# Reshaping a nanobody against an InsH domain protein

The target is the transposase InsH N-terminal domain-containing protein from a SAR324 cluster bacterium.

Target sequence: MKGKSPDSSQTSFLLMNGLCEQLNPRHSIYQLSKIIDWESLENDFTRLYSRRGRPAKPVRLMISLLLLKQLHDLSDDQVVEGWIENPYWQLLSGEHELQWSAPVASSDLTHFRKSVLVKRVPRVS

Starting nanobody, numbered sequentially: EVQLVESGGGLVQPGGSLRLSCAASGGTYSTYAEGWFRQAPGKEREFVAAINESRGRTAYADSVKGRFTISADNSKNTAYLQMNSLKPEDTAVYYCAKVTTLSLLDWGQGTLVTVSS

In silico complex, binder last:
């Protein structure tokens, strides 16, 4: 894969020799990390946020936490704590190396979720 | 808002087949991924299959590889899960999900698949 391929995040992991090389590629969360079009999603959301200021946290991280929250039926607090404990969740969210601390406060996730709902609902149109 | 409606579930004997459909409605949107998850009673929701049609990529849980096939028809806003060689372990409520620009992450109501003799 060369150029602006869908594997740009995979290329980054290979260069860092990190989580993607150490984790099992047959794991379902690993596979989900490869299926979602993170590049297009991040580009689209970055355009939305740039009109309201720069995002405080990476969009991929926040979307990944929301997905994991729904998959495991967790609260915002529970998904943030679980992320610290699960290297597959860290891989999904775009981390290249294992992280030892929470990636955001749970209140940041709550705030992001409310912001996304406002942007995706075209009530004024 | 995106609305997802699953259909095609039912009772089937081991070794049988079913085809699930997930029809999406609710406006114009870009899709970044779509997939199927399932939840058996007393168990956590688990990944079954996902597709990114525009990039030609699919993924399957190990437990269903070779038996299930995911596909999508974006002209009809519909995703499909062809389930062959069904086993009692496949008994679950099957949910479709989409990642889109309109609603970000949506789930259907679920459709029950029971594999039993």
């Amino acid at each position: 894969m060369k150029g602006k391929s869908p594997d740009s995040s995979q290329t980054s992991f290979l260069l860092m020799n990190g989580l993607c090389e150490q984790l099992n590629p047959r794991h379902s969360i690993y596979q989900l990390s490869k299926i979602i079009d993170w590049e297009s999603l991040e580009n689209d959301f970055t355009r939305l946020y740039s009109r309201r200021g720069r995002p405080a946290k990476p969009v991929r991280l926040m979307i990944s936490l929301l997905l994991l929250k729904q998959l495991h039926d967790l609260s915002d607090d529970q998904v943030v704590e679980g992320w610290i404990e699960n290297p597959y969740w860290q891989l999904l969210s775009g981390e290249h190396e294992l992280q030892w601390s929470a990636p955001v406060a749970s209140s940041d996730l709550t705030h992001f979720r409310k912001s996304v709902l406002v942007k995706r609902v075209p009530r004024v149109s | 808002e995106v609305q997802l409606v699953e259909s095609g579930g039912g009772l089937v004997q081991p070794g049988g087949s079913l085809r699930l459909s997930c029809a999406a409605s609710g406006g114009t949107y870009s899709t970044y991924a779509e997939g199927w998850f399932r939840q058996a009673p007393g168990k956590e929701r688990e990944f079954v299959a996902a597709i990114n049609e525009s990039r030609g990529r699919t993924a399957y849980a190990d437990s269903v590889k070779g038996r299930f096939t995911i596909s999508a028809d974006n002209s009809k806003n519909t995703a499909y899960l062809q389930m062959n060689s069904l086993k009692p372990e496949d008994t679950a409520v099957y949910y479709c999900a989409k990642v889109t620009t309109l609603s970000l992450l949506d789930w259907g109501q679920g459709t029950l698949v029971t594999v039993s003799s």

All structures and binding changes here come from a model's assessment of each variant's interface, not from measurement.

## Asparagine 52 to phenylalanine, valine 99 to proline

What happens when the binder gains a ring in CDR2 and a proline in CDR3?

Result: A large predicted loss. In the parent, Asn52 hydrogen-bonds to the backbone of target Ile35, and Val99 grazes target Leu41. The variant cannot be placed reliably, so neither swap can be singled out.

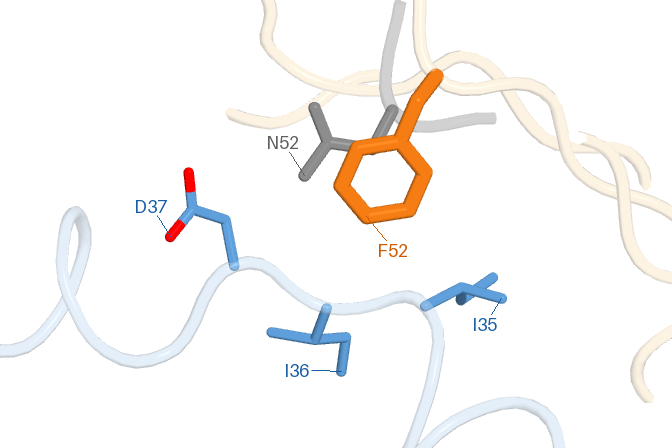
Asparagine 52 to phenylalanine beside target Ile35, Ile36 and Asp37, with the old side chain gray, the new orange and target residues blue. Only one of the repeated predictions is pictured each time, with dashes for its possible hydrogen bonds; the description keeps to bonds found in a majority of the models.

## Tyrosine 32 to leucine, threonine 58 to alanine

Can leucine replace the CDR1 tyrosine while CDR2 is trimmed?

Result: The variant scores below the parent. Leu32 keeps the backbone hydrogen bond to target Asp37 but loses target Ser40 and the hydrogen bond to Asp44. Position 58 stays marginal, so the missing tyrosine is the likelier cause.

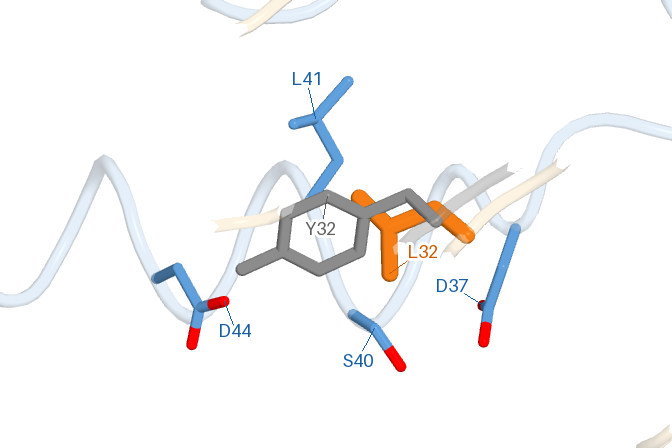
Tyrosine 32 to leucine, with target Asp37, Ser40, Leu41 and Asp44.

## Alanine 59 to phenylalanine, valine 99 to tryptophan

How do large aromatics fare in both CDR2 and CDR3?

Result: Predicted binding is far weaker. The parent's small Ala59 rests against target Gln31 and Ile35. Crowding is plausible, but the variant has no dependable modelled arrangement to confirm it.

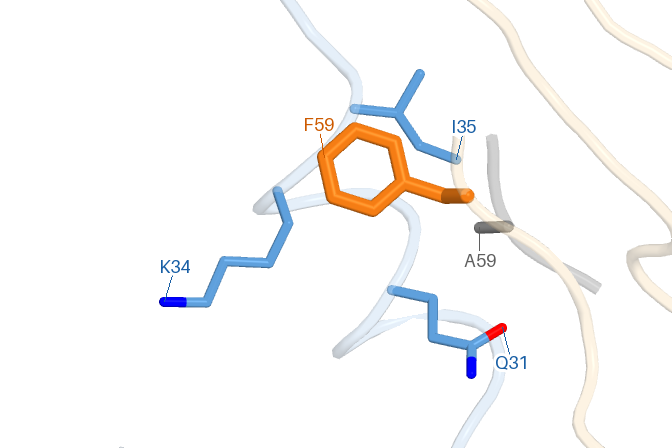
Alanine 59 to phenylalanine near target Gln31, Lys34 and Ile35.

## Tyrosine 32 to proline, serine 103 to glycine

What if CDR1 stiffens while CDR3 loosens?

Result: This is a much poorer predicted binder. Pro32 gives up target Ser40 and Asp44, Gly103 loses serine's contact with target Arg120, and binder Leu104 leaves target Phe45. Both loops may share the cost.

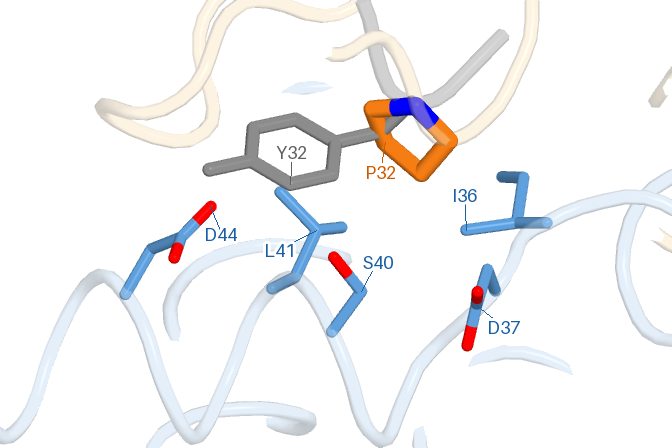
Tyrosine 32 to proline among target Asp37, Ser40, Leu41 and Asp44.

## Threonine 101 to aspartate

Does an acid suit this CDR3 position?

Result: The swap is predicted to strengthen binding and is carried forward. Thr101 only brushes target Asp44, whereas Asp101 lies against target Phe45, and binder Leu105 picks up target Leu71. These additions apparently outweigh the nearby like charge of Asp44 and the loss of other contacts, including binder Trp107's hydrogen bond to target Gln70.

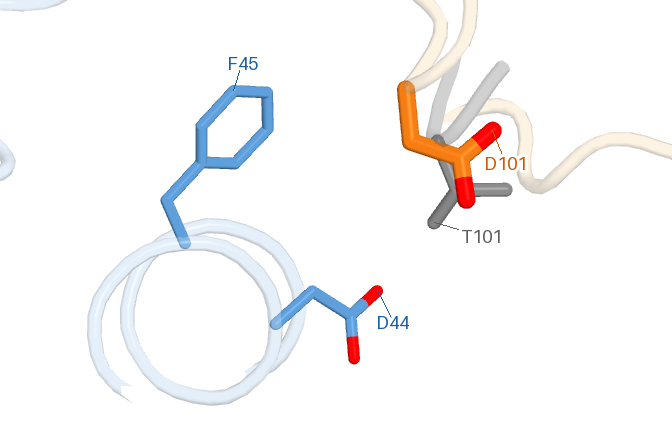
Threonine 101 to aspartate beside target Asp44 and Phe45.

## Alanine 50 to tryptophan, threonine 58 to serine

What follows when one CDR2 side chain grows and another shrinks?

Result: A predicted gain, making this variant the parent. Ala50 meets only target Ile35, while Trp50 spans target Leu32 and Ile35. Position 58 remains peripheral, so covering this hydrophobic patch with a broad ring probably matters more, although the swaps are not separated.

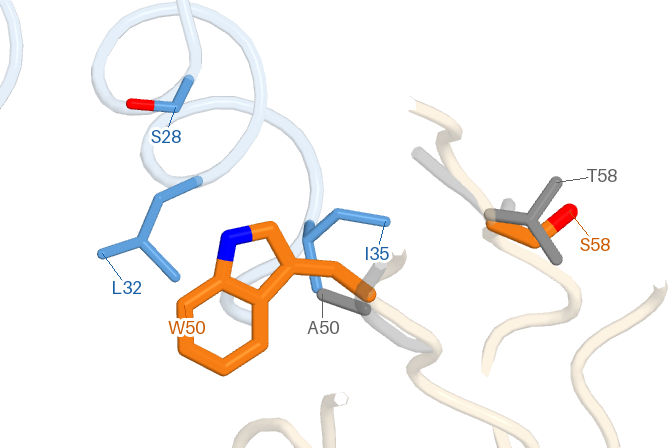
Alanine 50 to tryptophan and threonine 58 to serine, with target Ser28, Leu32 and Ile35.

## Tyrosine 32 to isoleucine

How does a branched hydrocarbon do in CDR1 as the only swap?

Result: It is predicted to weaken binding. Ile32 touches target Ile36 and Leu41, but the hydrogen bond to target Asp44 disappears and the binder shifts. Tyrosine's reach and hydroxyl seem to supply something hydrophobicity alone cannot.

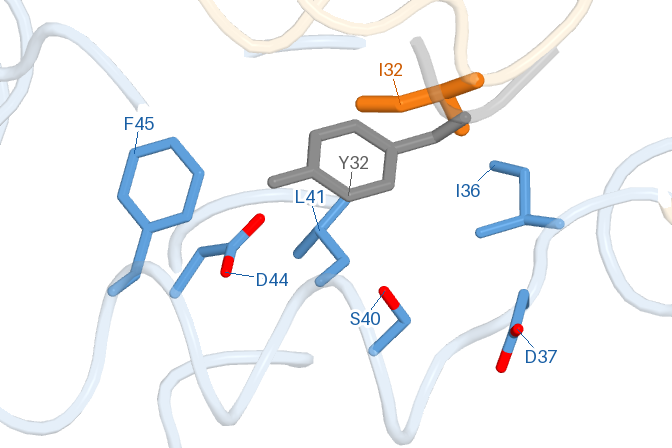
Tyrosine 32 to isoleucine near target Ile36, Ser40, Leu41 and Asp44.

## Valine 99 to arginine

Is a positive charge welcome at the base of CDR3?

Result: The variant scores far below the parent. Val99 sits against target Leu67, and with arginine no trustworthy complex emerges. A long, charged side chain probably pays heavily for shedding water in this oily spot.

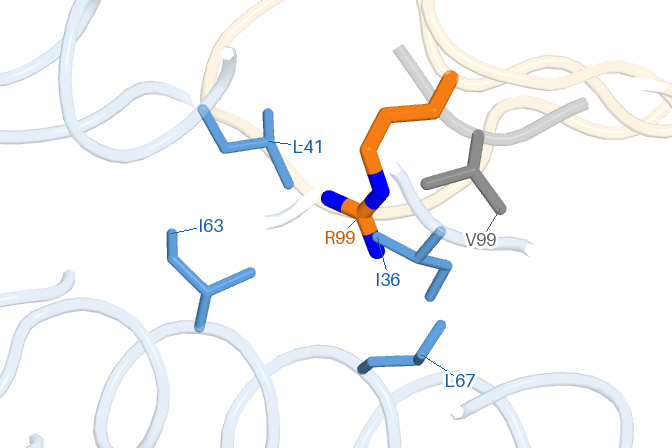
Valine 99 to arginine among target Ile36, Leu41, Ile63 and Leu67.

## Valine 99 to phenylalanine, leucine 104 to histidine

What do two new rings in CDR3 bring?

Result: A predicted loss. Phe99 reaches target Ile36, Leu41, Ile63 and Leu67, but His104 abandons leucine's hold on target Ile63, Leu66 and Leu67, and the binder moves. Histidine's polarity, phenylalanine's bulk or both could be responsible.

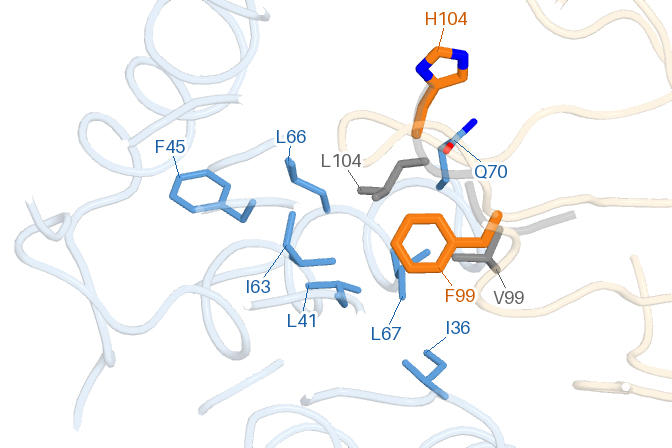
Leucine 104 to histidine and valine 99 to phenylalanine, with target Ile36, Leu41, Ile63, Leu66 and Leu67.

## Arginine 55 to alanine, valine 99 to glutamate

Suppose CDR2 loses a positive charge and CDR3 gains a negative one?

Result: The variant is predicted to bind far more weakly, and its placement is uncertain. Alanine cannot reproduce Arg55's salt bridge to target Asp37, and glutamate brings charge where valine meets target Leu67. Either could hurt.

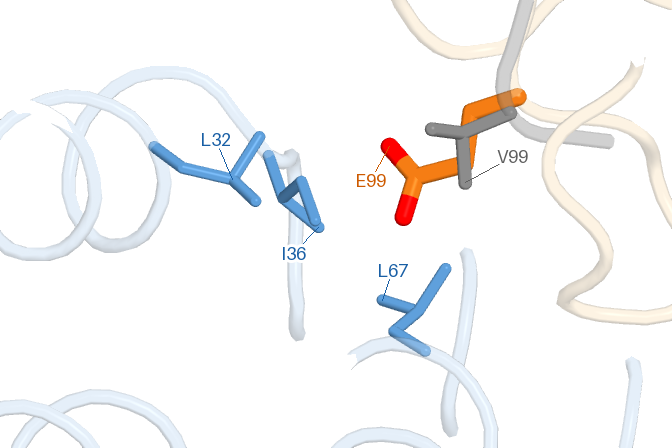
Valine 99 to glutamate, overlaid on the parent's pose, with target Leu32, Ile36 and Leu67.

## Alanine 59 to phenylalanine, serine 103 to proline

How does the CDR2 phenylalanine behave when paired with a CDR3 proline?

Result: Predicted binding is about unchanged, and the parent stays. In a shifted pose, Phe59 meets target Arg26 and Gln31, and Pro103 nestles among target Phe45, Ile63, Leu66 and Val116. Binder Leu104 and Leu105 lose contacts, perhaps cancelling the benefit. Since Phe59 is tolerated here, suspicion for its earlier predicted loss falls on Trp99.

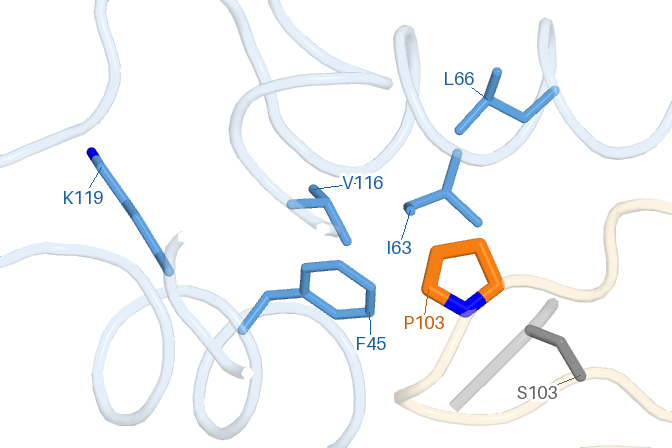
Serine 103 to proline among target Phe45, Ile63, Leu66 and Val116.

## Arginine 57 to serine

What does shortening this CDR2 arginine do?

Result: The variant scores about level with the parent and is not kept. Ser57 lacks the hydrogen bond to the backbone of target Lys34, while binder Tyr32 gains target Phae45. That bond appears dispensable or compensated.

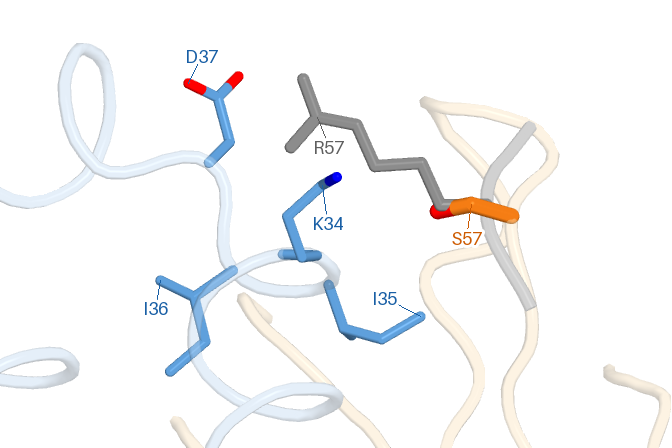
Arginine 57 to serine beside target Lys34 and Ile35.

## Serine 58 to threonine, aspartate 101 to leucine

What if threonine returns to CDR2 and the CDR3 acid turns hydrophobic?

Result: There is no clear predicted change, so the parent stands. Position 58 still skims target Ile35. Leu101 removes the like-charge pairing and contacts target Leu41, Asp44, Phe45 and Leu48. The contacts do not explain why this brings no gain.

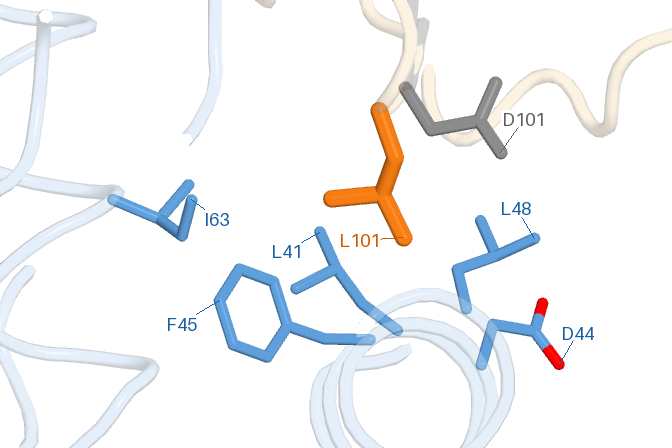
Aspartate 101 to leucine with target Leu41, Asp44, Phe45 and Leu48.

## Serine 58 to aspartate, leucine 102 to lysine

Do new charges in CDR2 and CDR3 matter?

Result: Predicted binding holds roughly steady, and neither swap is kept. Before and after, binder positions 58 and 102 only graze target Ile35 and Leu117, respectively, so the charges can probably stay in water.

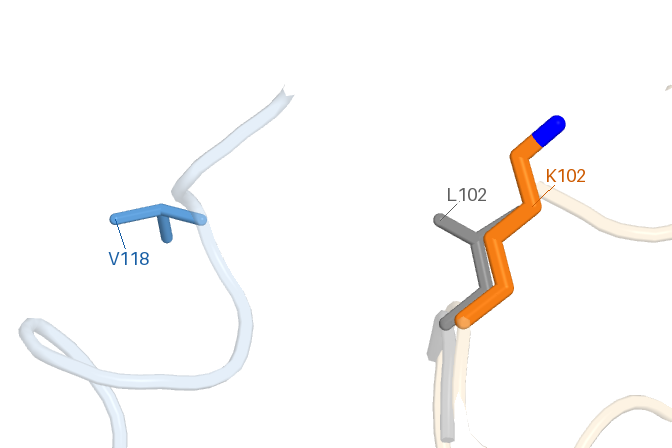
Leucine 102 to lysine near target Val118.

## Tyrosine 32 to serine, leucine 104 to tryptophan

Can bulk be traded from CDR1 to CDR3?

Result: A large predicted loss, with no reliable placement. Serine is probably too short to copy tyrosine's bond to target Asp44, and tryptophan may overfill leucine's site by target Ile63, Leu66 and Leu67.

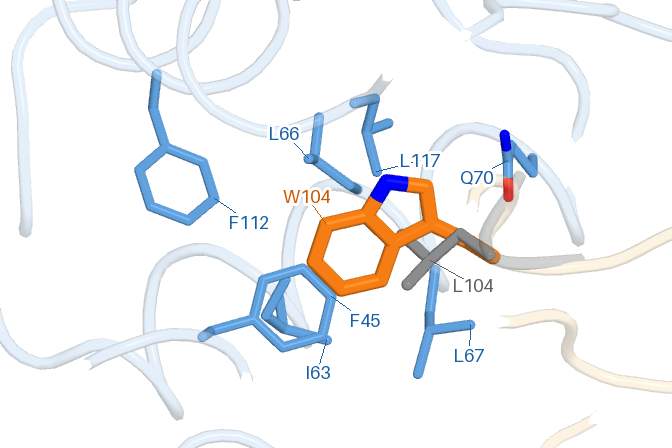
Leucine 104 to tryptophan, overlaid on the parent's pose, with target Phe45, Ile63, Leu66 and Leu67.

## Asparagine 52 to leucine, arginine 55 to serine

How does CDR2 fare with an amide and a charge removed?

Result: The variant is a poorer predicted binder. The hydrogen bond to target Ile35 and the salt bridge to target Asp37 both vanish. The binder shifts, setting Leu52 against target Asp37, Ser40 and Leu41, and its Tyr32 loses the bond to target Asp44. The original polar pair may help align the interface.

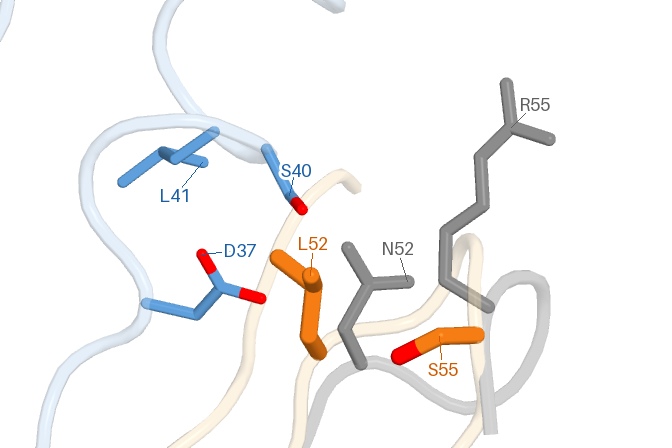
Asparagine 52 to leucine and arginine 55 to serine, with the parent overlaid on the new pose, near target Asp37, Ser40 and Leu41.

## Serine 30 to arginine, valine 99 to isoleucine

What comes of a positive charge in CDR1 and one more carbon in CDR3?

Result: The variant is predicted to bind more tightly, and both swaps are kept. Arg30 replaces serine's hydrogen bond to target Asp44 with a salt bridge and also hydrogen-bonds to target Ser40. Ile99 retains target Leu67 and reaches Leu32. Both swaps match their surroundings, so neither earns sole credit.

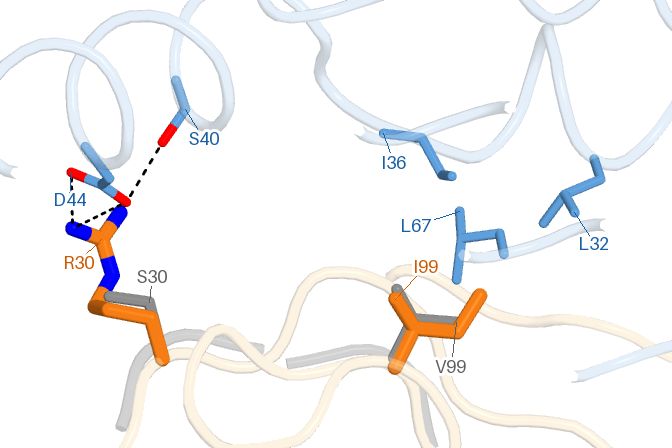
Valine 99 to isoleucine and serine 30 to arginine, with target Leu32, Ser40, Asp44 and Leu67.

## What does this target want from a binder?

The best design combines serine 30 to arginine, alanine 50 to tryptophan, threonine 58 to serine, valine 99 to isoleucine and threonine 101 to aspartate. It is predicted to bind far more tightly than the starting nanobody.

Final sequence: EVQLVESGGGLVQPGGSLRLSCAASGGTYRTYAEGWFRQAPGKEREFVAWINESRGRSAYADSVKGRFTISADNSKNTAYLQMNSLKPEDTAVYYCAKITDLSLLDWGQGTLVTVSS

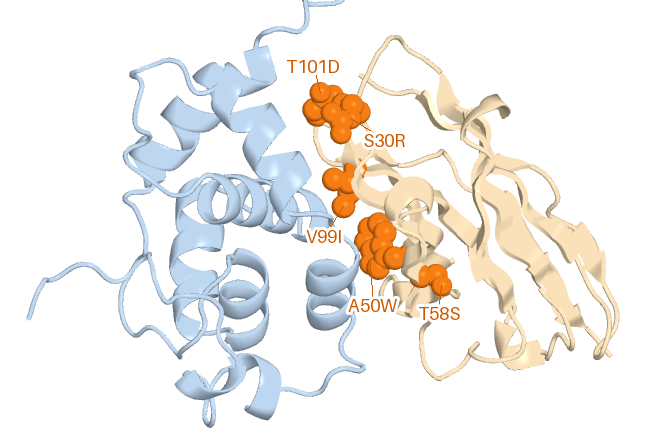
The final complex, with the target pale blue, the binder pale orange and side chains that differ from the start as orange spheres.

The predictions favor a closely fitted hydrophobic center. Binder Trp50 covers target Leu32 and Ile35, Ile99 meets target Leu32 and Leu67, and Leu104 lies against target Ile63, Leu66 and Leu117. At binder position 101, reaching target Phe45 seems to matter more than charge.

Around that center, they favor polar partners: binder Arg30 and Tyr32 for target Asp44, Asn52 for the backbone of target Ile35, and Arg55 for target Asp37. Binder positions 57, 58 and 102 tolerate the swaps tried.

They disfavor replacing Tyr32 or putting arginine at 99. On the weaker evidence of paired swaps, they also disfavor glutamate, proline or aromatics at 99, histidine or tryptophan at 104, and removing Asn52 and Arg55.